Interviewer: The target is a DUF7344 domain-containing protein from Haladaptatus: MNHPPQTGHPSTRDLTPSIASNVLANATCRTAIQYFSATETDVTDLDELVDYVHEEVATITAPEQARIELVHIHLPKLADYDVIEYDERSEVIRYRSYPQLEAILDLTTQSEGGDEDDG

The starting binder is an antibody Fv: VH: QVHLVQSGAEVKEPGSSVTVSCKASGGTFSSDVFSWVRQAPGQGLEWMGGIFPGFRAATSAQRFQGRVTFTADESTTTVYMDLSSLRSDDTAVYYCARAGEYYDEDSGQVKVAGFDSWGQGTLVTVSS VL: EIVMTQSPATLSLSSGERATLSCRASRSIKRRVAWYQQKPGQAPRLLIYDASRRATGFSARFAGSGSGTEFTLTISSLQSEDSAIYYCQQVGRGARTTFGQGTKVEIK

Where do they meet?

Designer: The structures are computed, not measured, so every binding effect is a prediction. H: and L: mark the heavy and light chains, target residues have no prefix, and numbering is sequential along each chain. CDR-H2 covers Ile104 and Leu107 on a target helix, while CDR-H3 meets Pro99. The light chain faces acidic Glu40, Asp42, Glu102 and Asp106.

Interviewer: So if I introduce H:F55M and L:R93S, does binding go down?

Designer: Yes, predicted binding drops sharply. H:Phe55 rests against Pro17 and Ile104, and L:Arg93 in CDR-L3 forms salt bridges with Asp42 and Glu102. The variant has no reliable pose; losing either the ring or the charge could be responsible.

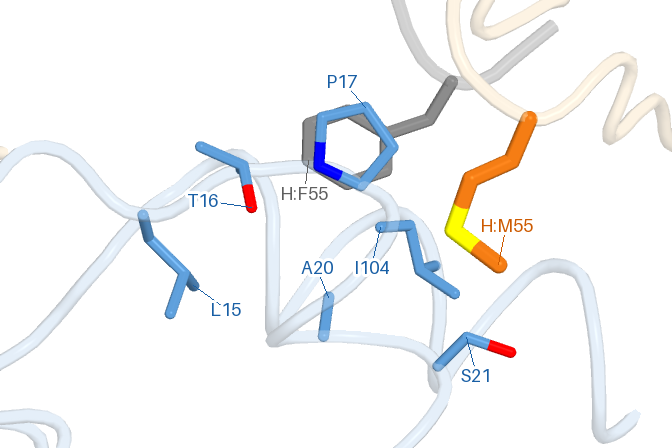
H:F55M near Pro17 and Ile104, with the old side chain gray, the new orange and target residues blue. Throughout, dashed lines are the polar contacts of just the one model drawn; the text follows the consensus of the predictions, so the two can differ.

Interviewer: After H:E105T and L:A95S, does the binder attach better?

Designer: No, it is predicted to attach less well, and its placement is uncertain. H:Glu105 in CDR-H3 has no stable contact, whereas L:Ala95 lies against Leu107 and hydrogen-bonds to Asp106 through its backbone. Polar serine may suit that leucine less.

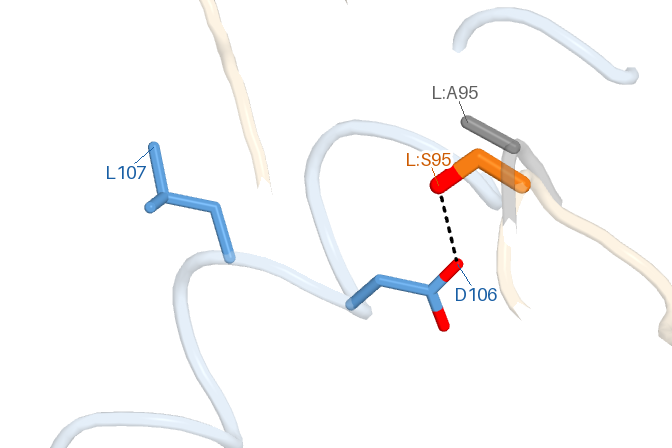
L:A95S beside Asp106 and Leu107.

Interviewer: Does the H:E105G, L:R93V and L:G94N variant lose or gain affinity?

Designer: It loses much of its computed affinity, with no dependable pose. Valine cannot make the arginine's salt bridges, and asparagine may crowd the helix where L:Gly94 skims Glu102, Ala103 and Asp106.

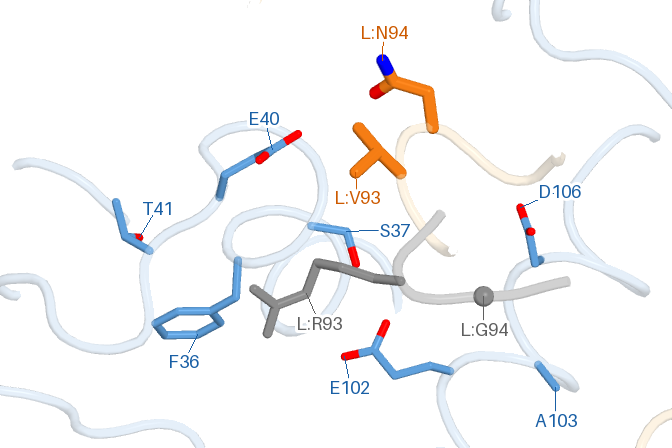
L:R93V and L:G94N overlaid on the parent pose, near Glu102 and Asp106.

Interviewer: If we swap in H:Y103D and H:V110R, does it hold on any differently?

Designer: Not really; the modelled hold is about the same, though the pose shifts. Neither residue at H:103 makes a lasting contact. H:Arg110 keeps valine's contact with Pro99 and adds a backbone hydrogen bond to Ser97, without evident benefit.

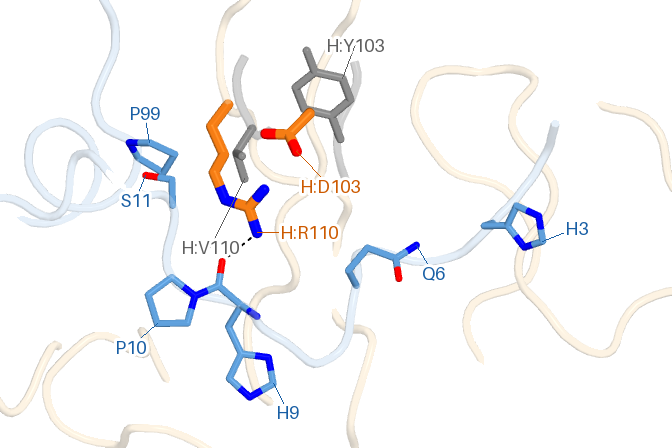
H:V110R and H:Y103D with His9, Pro10 and Pro99.

Interviewer: Is binding gained or reduced with H:Y103S, L:R93H and L:R96Y?

Designer: Greatly reduced in the prediction, which settles on no pose. H:Tyr103 has little contact to lose, but L:Arg93 pairs with two acids, and L:Arg96 meets Asp106 and Gln110. Removing both charges probably suits this acidic surface poorly.

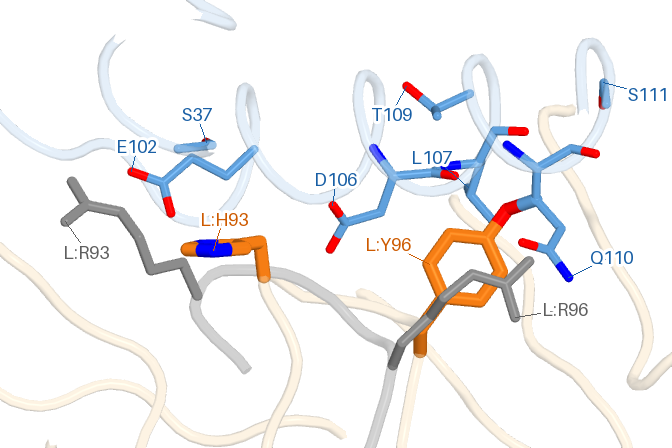
L:R93H and L:R96Y near Glu102, Asp106 and Gln110.

Interviewer: Does binding rise after H:S31P and L:R96Y?

Designer: No, predicted binding stays flat. In CDR-H1, proline replaces serine's hydrogen bond to Arg13 with packing. L:Tyr96 loses the Gln110 bond but keeps its backbone bond to Asp106. That tolerance points toward L:Arg93 as the previous round's costlier loss.

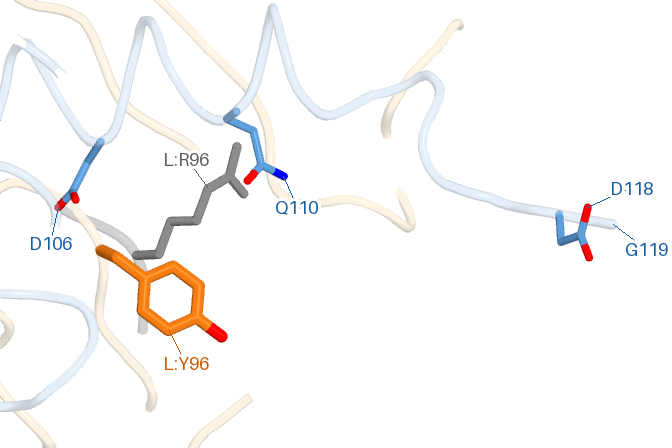
L:R96Y beside Asp106 and Gln110.

Interviewer: If I introduce H:F55L, H:E101D and H:Y103L, does binding go down?

Designer: Yes, computed binding drops steeply, leaving no trustworthy pose. H:Leu55 lacks the ring that covers Pro17 and Ile104, and the shorter H:Asp101 might miss Pro99. Their effects cannot be separated from that of H:Y103L.

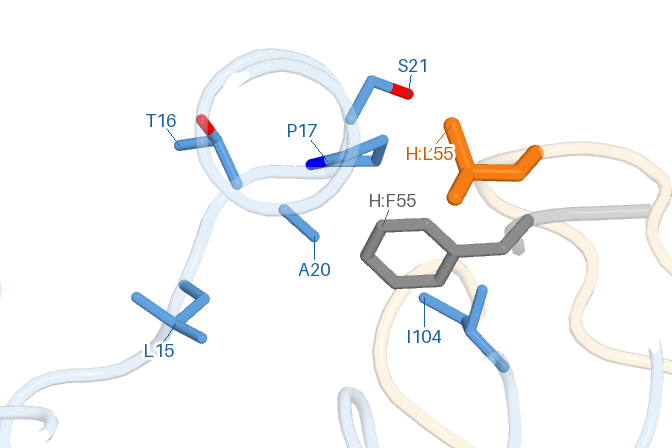
H:F55L near Pro17 and Ile104.

Interviewer: After H:F52W and L:G94M, does it attach better?

Designer: No, it is expected to attach far less well, and its position is unresolved. H:Phe52 already sits against Gln100 and Ile104, and L:Gly94 grazes the same helix. Both mutations add bulk where room may be scarce.

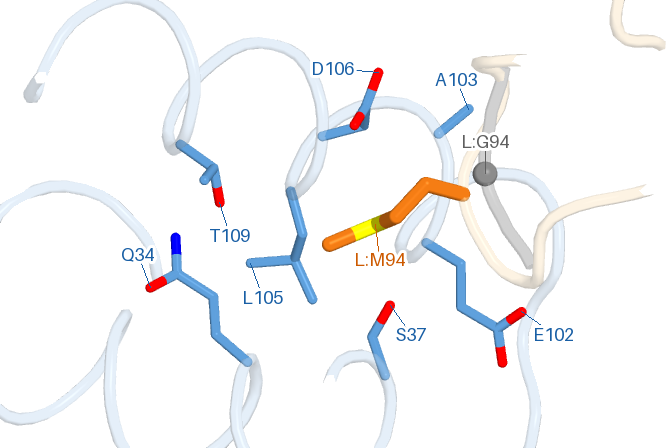
L:G94M near Glu102, Ala103 and Asp106.

Interviewer: Does the H:I51V, L:G94V and L:A95K variant lose or gain affinity?

Designer: Predicted affinity falls heavily, and no clear pose emerges. H:Ile51 only brushes Leu107, so I suspect CDR-L3: branched valine may distort the loop, and lysine brings charge beside hydrophobic Leu107.

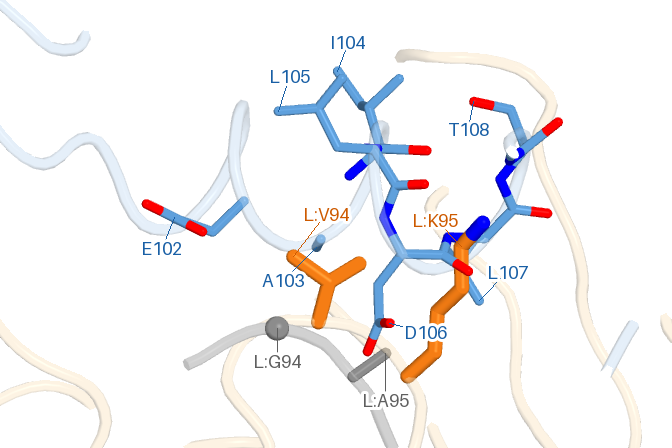
L:A95K and L:G94V overlaid on the parent pose, near Asp106 and Leu107.

Interviewer: With H:S31D and H:E105Q, does it hold on any differently?

Designer: Not really, by the prediction. In a shifted pose, H:Asp31 trades serine's Arg13 hydrogen bond for a backbone bond to Gln100, and H:105 still has no stable partner. The starting design remains the parent sequence.

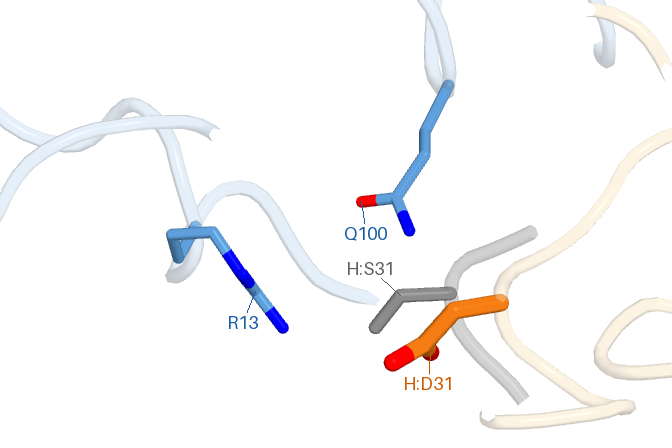
H:S31D with Arg13 and Gln100.

Interviewer: Is binding gained or reduced with H:A99R, H:E105S and H:K111Y?

Designer: Gained, by a large predicted margin, and all three enter the parent sequence. Where alanine has no stable contact, H:Arg99 reaches the target's Pro99, packing against it and hydrogen-bonding to its backbone. H:Tyr111 rests on Ser97, whereas lysine only grazes Pro99, and H:Ser105 just brushes His3.

The pose shifts too, bringing H:Phe52 onto Leu107, H:Phe55 onto Leu15 and H:Gln109 onto Arg96. Arginine's reach and tyrosine's broad ring plausibly help, but neither is tested alone.

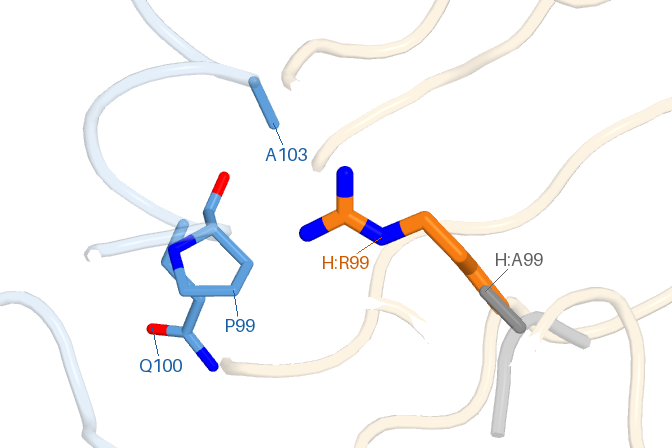
H:A99R beside Pro99, Gln100 and Ala103.

Interviewer: Does binding rise after H:F52L and H:A58P?

Designer: No, modelled binding falls a long way. H:Phe52 spans Gln100, Ile104 and Leu107, while leucine keeps only Ile104, and H:Arg99 loses its Pro99 packing. H:Pro58, like alanine, hardly meets Leu107, though it could strain the backbone.

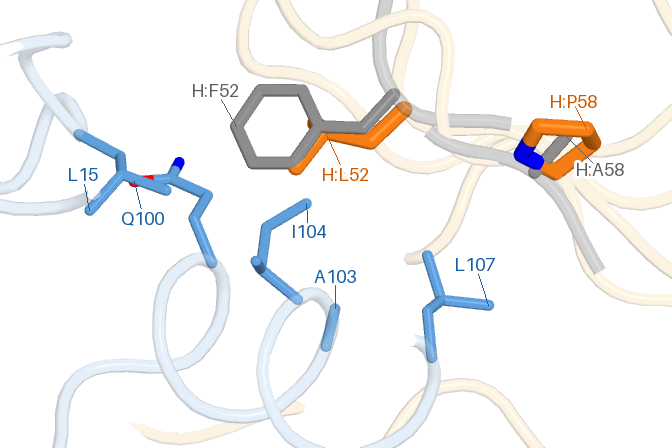
H:F52L and H:A58P near Gln100, Ile104 and Leu107.

Interviewer: So if I introduce L:G94D and L:R96N, does binding go down?

Designer: Yes, predicted binding drops markedly. L:Asp94 presses against Asp106, probably a repulsive pairing, and L:Asn96 loses the backbone bond to Asp106 that both arginine and tyrosine make. The heavy chain also loses some packing on Leu107 and Pro99.

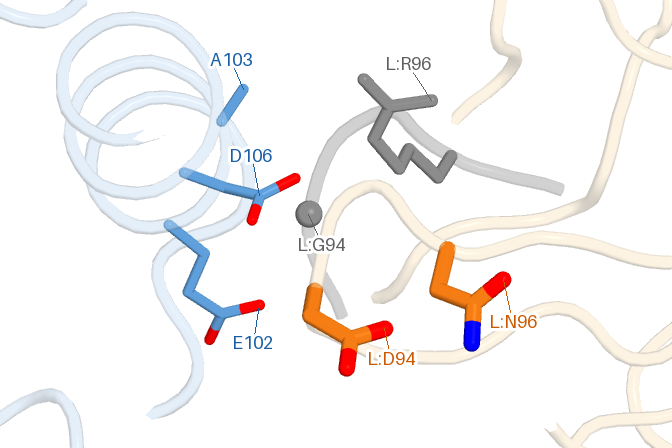
L:G94D and L:R96N with Glu102, Ala103 and Asp106.

Interviewer: After L:K30R and L:G92M, does it attach better?

Designer: Yes, it is predicted to attach better, and both join the parent sequence. In CDR-L1, L:Arg30 keeps lysine's hydrogen bond to the Glu40 backbone, exchanging an Asp42 salt bridge for packing on Glu40. L:Met92 also reaches Glu40, which glycine does not, and L:Arg93 gains hydrogen bonds to Phe36 and Glu40. A closer fit around this loop may explain the gain.

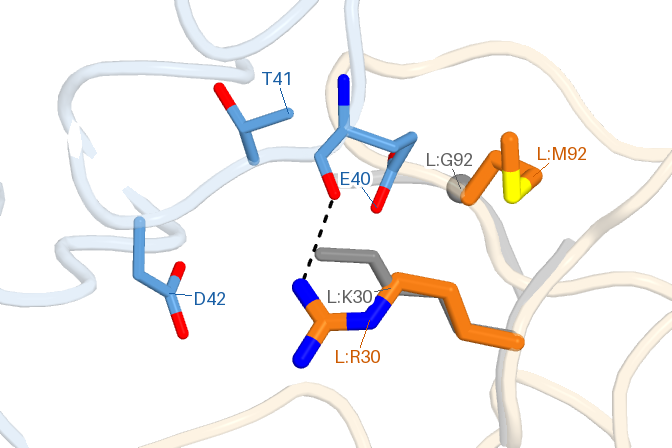
L:K30R and L:G92M beside Glu40, Thr41 and Asp42.

Interviewer: Does the H:T59S and H:V110Y variant lose or gain affinity?

Designer: It gains computed affinity and becomes the parent sequence. H:Ser59 touches Leu107 as threonine does. H:Tyr110 keeps valine's backbone bond to Ser97, lies along Pro10 through Arg13, and hydrogen-bonds to the Pro10 backbone. H:Glu101 now engages that stretch too, and L:Arg96 forms a salt bridge with Asp106, although H:Phe52 leaves Leu107. The large, hydroxyl-tipped ring seems the likelier contributor.

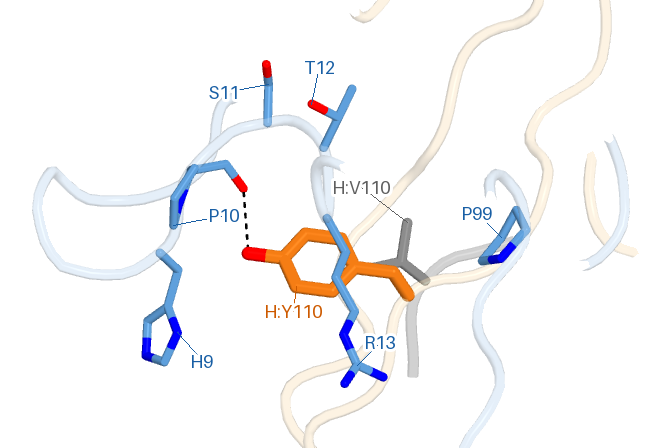
H:V110Y with Pro10, Ser11, Thr12 and Arg13.

Interviewer: If we swap in H:F55Y and H:R98M, does it hold on any differently?

Designer: Yes, its predicted hold weakens, so neither is kept. H:Tyr55 hydrogen-bonds to the Thr16 backbone but loses Pro17. H:Met98 meets His9, where arginine only skims Thr12. The pose shifts, adding contacts at Thr7 and Gly8 but costing CDR-H3 packing on Pro99 and Thr12, which may matter more.

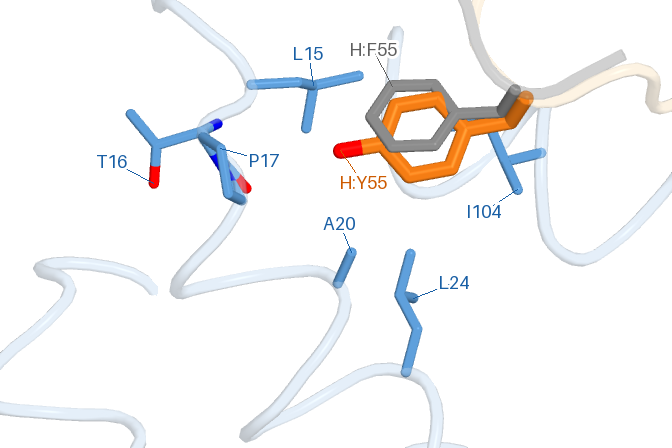
H:F55Y near Thr16, Pro17 and Ile104.

Interviewer: Which design comes out best overall?

Designer: The one carrying H:T59S, H:A99R, H:E105S, H:V110Y, H:K111Y, L:K30R and L:G92M. Its interface is confidently modelled, and it is predicted to bind far better than the start: VH: QVHLVQSGAEVKEPGSSVTVSCKASGGTFSSDVFSWVRQAPGQGLEWMGGIFPGFRAASSAQRFQGRVTFTADESTTTVYMDLSSLRSDDTAVYYCARRGEYYDSDSGQYYVAGFDSWGQGTLVTVSS VL: EIVMTQSPATLSLSSGERATLSCRASRSIRRRVAWYQQKPGQAPRLLIYDASRRATGFSARFAGSGSGTEFTLTISSLQSEDSAIYYCQQVMRGARTTFGQGTKVEIK

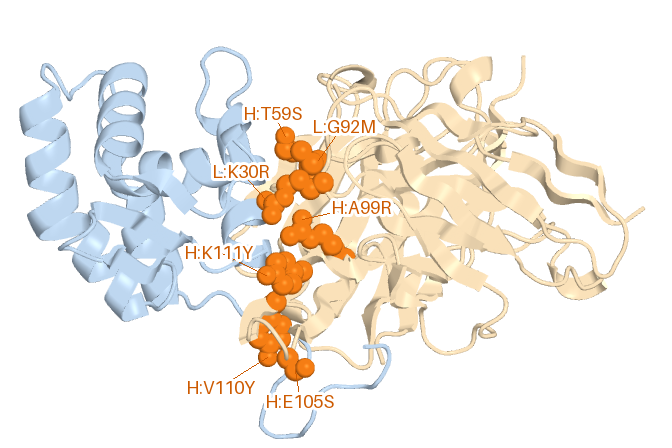
The final complex, with the target pale blue, the binder pale orange and mutated side chains as orange spheres.

Interviewer: What does this target want from a binder?

Designer: The predictions favor phenylalanines at H:52 and H:55 against the hydrophobic patch around Leu15 and Ile104. In CDR-H3 they favor arginine at H:99 reaching Pro99, with tyrosines at H:110 and H:111 along Pro10 to Arg13 and Ser97. The acidic face suits arginines at L:30, L:32 and especially L:93, with methionine at L:92 beside Glu40. Small residues fit at L:94 and L:95, and the backbone bond from L:96 to Asp106 seems more important than its charge.

Because the mutations come in groups, each preference is an inference. On that basis, avoid replacing either phenylalanine, removing the charge at L:93, or putting bulk or an acid in place of L:Gly94.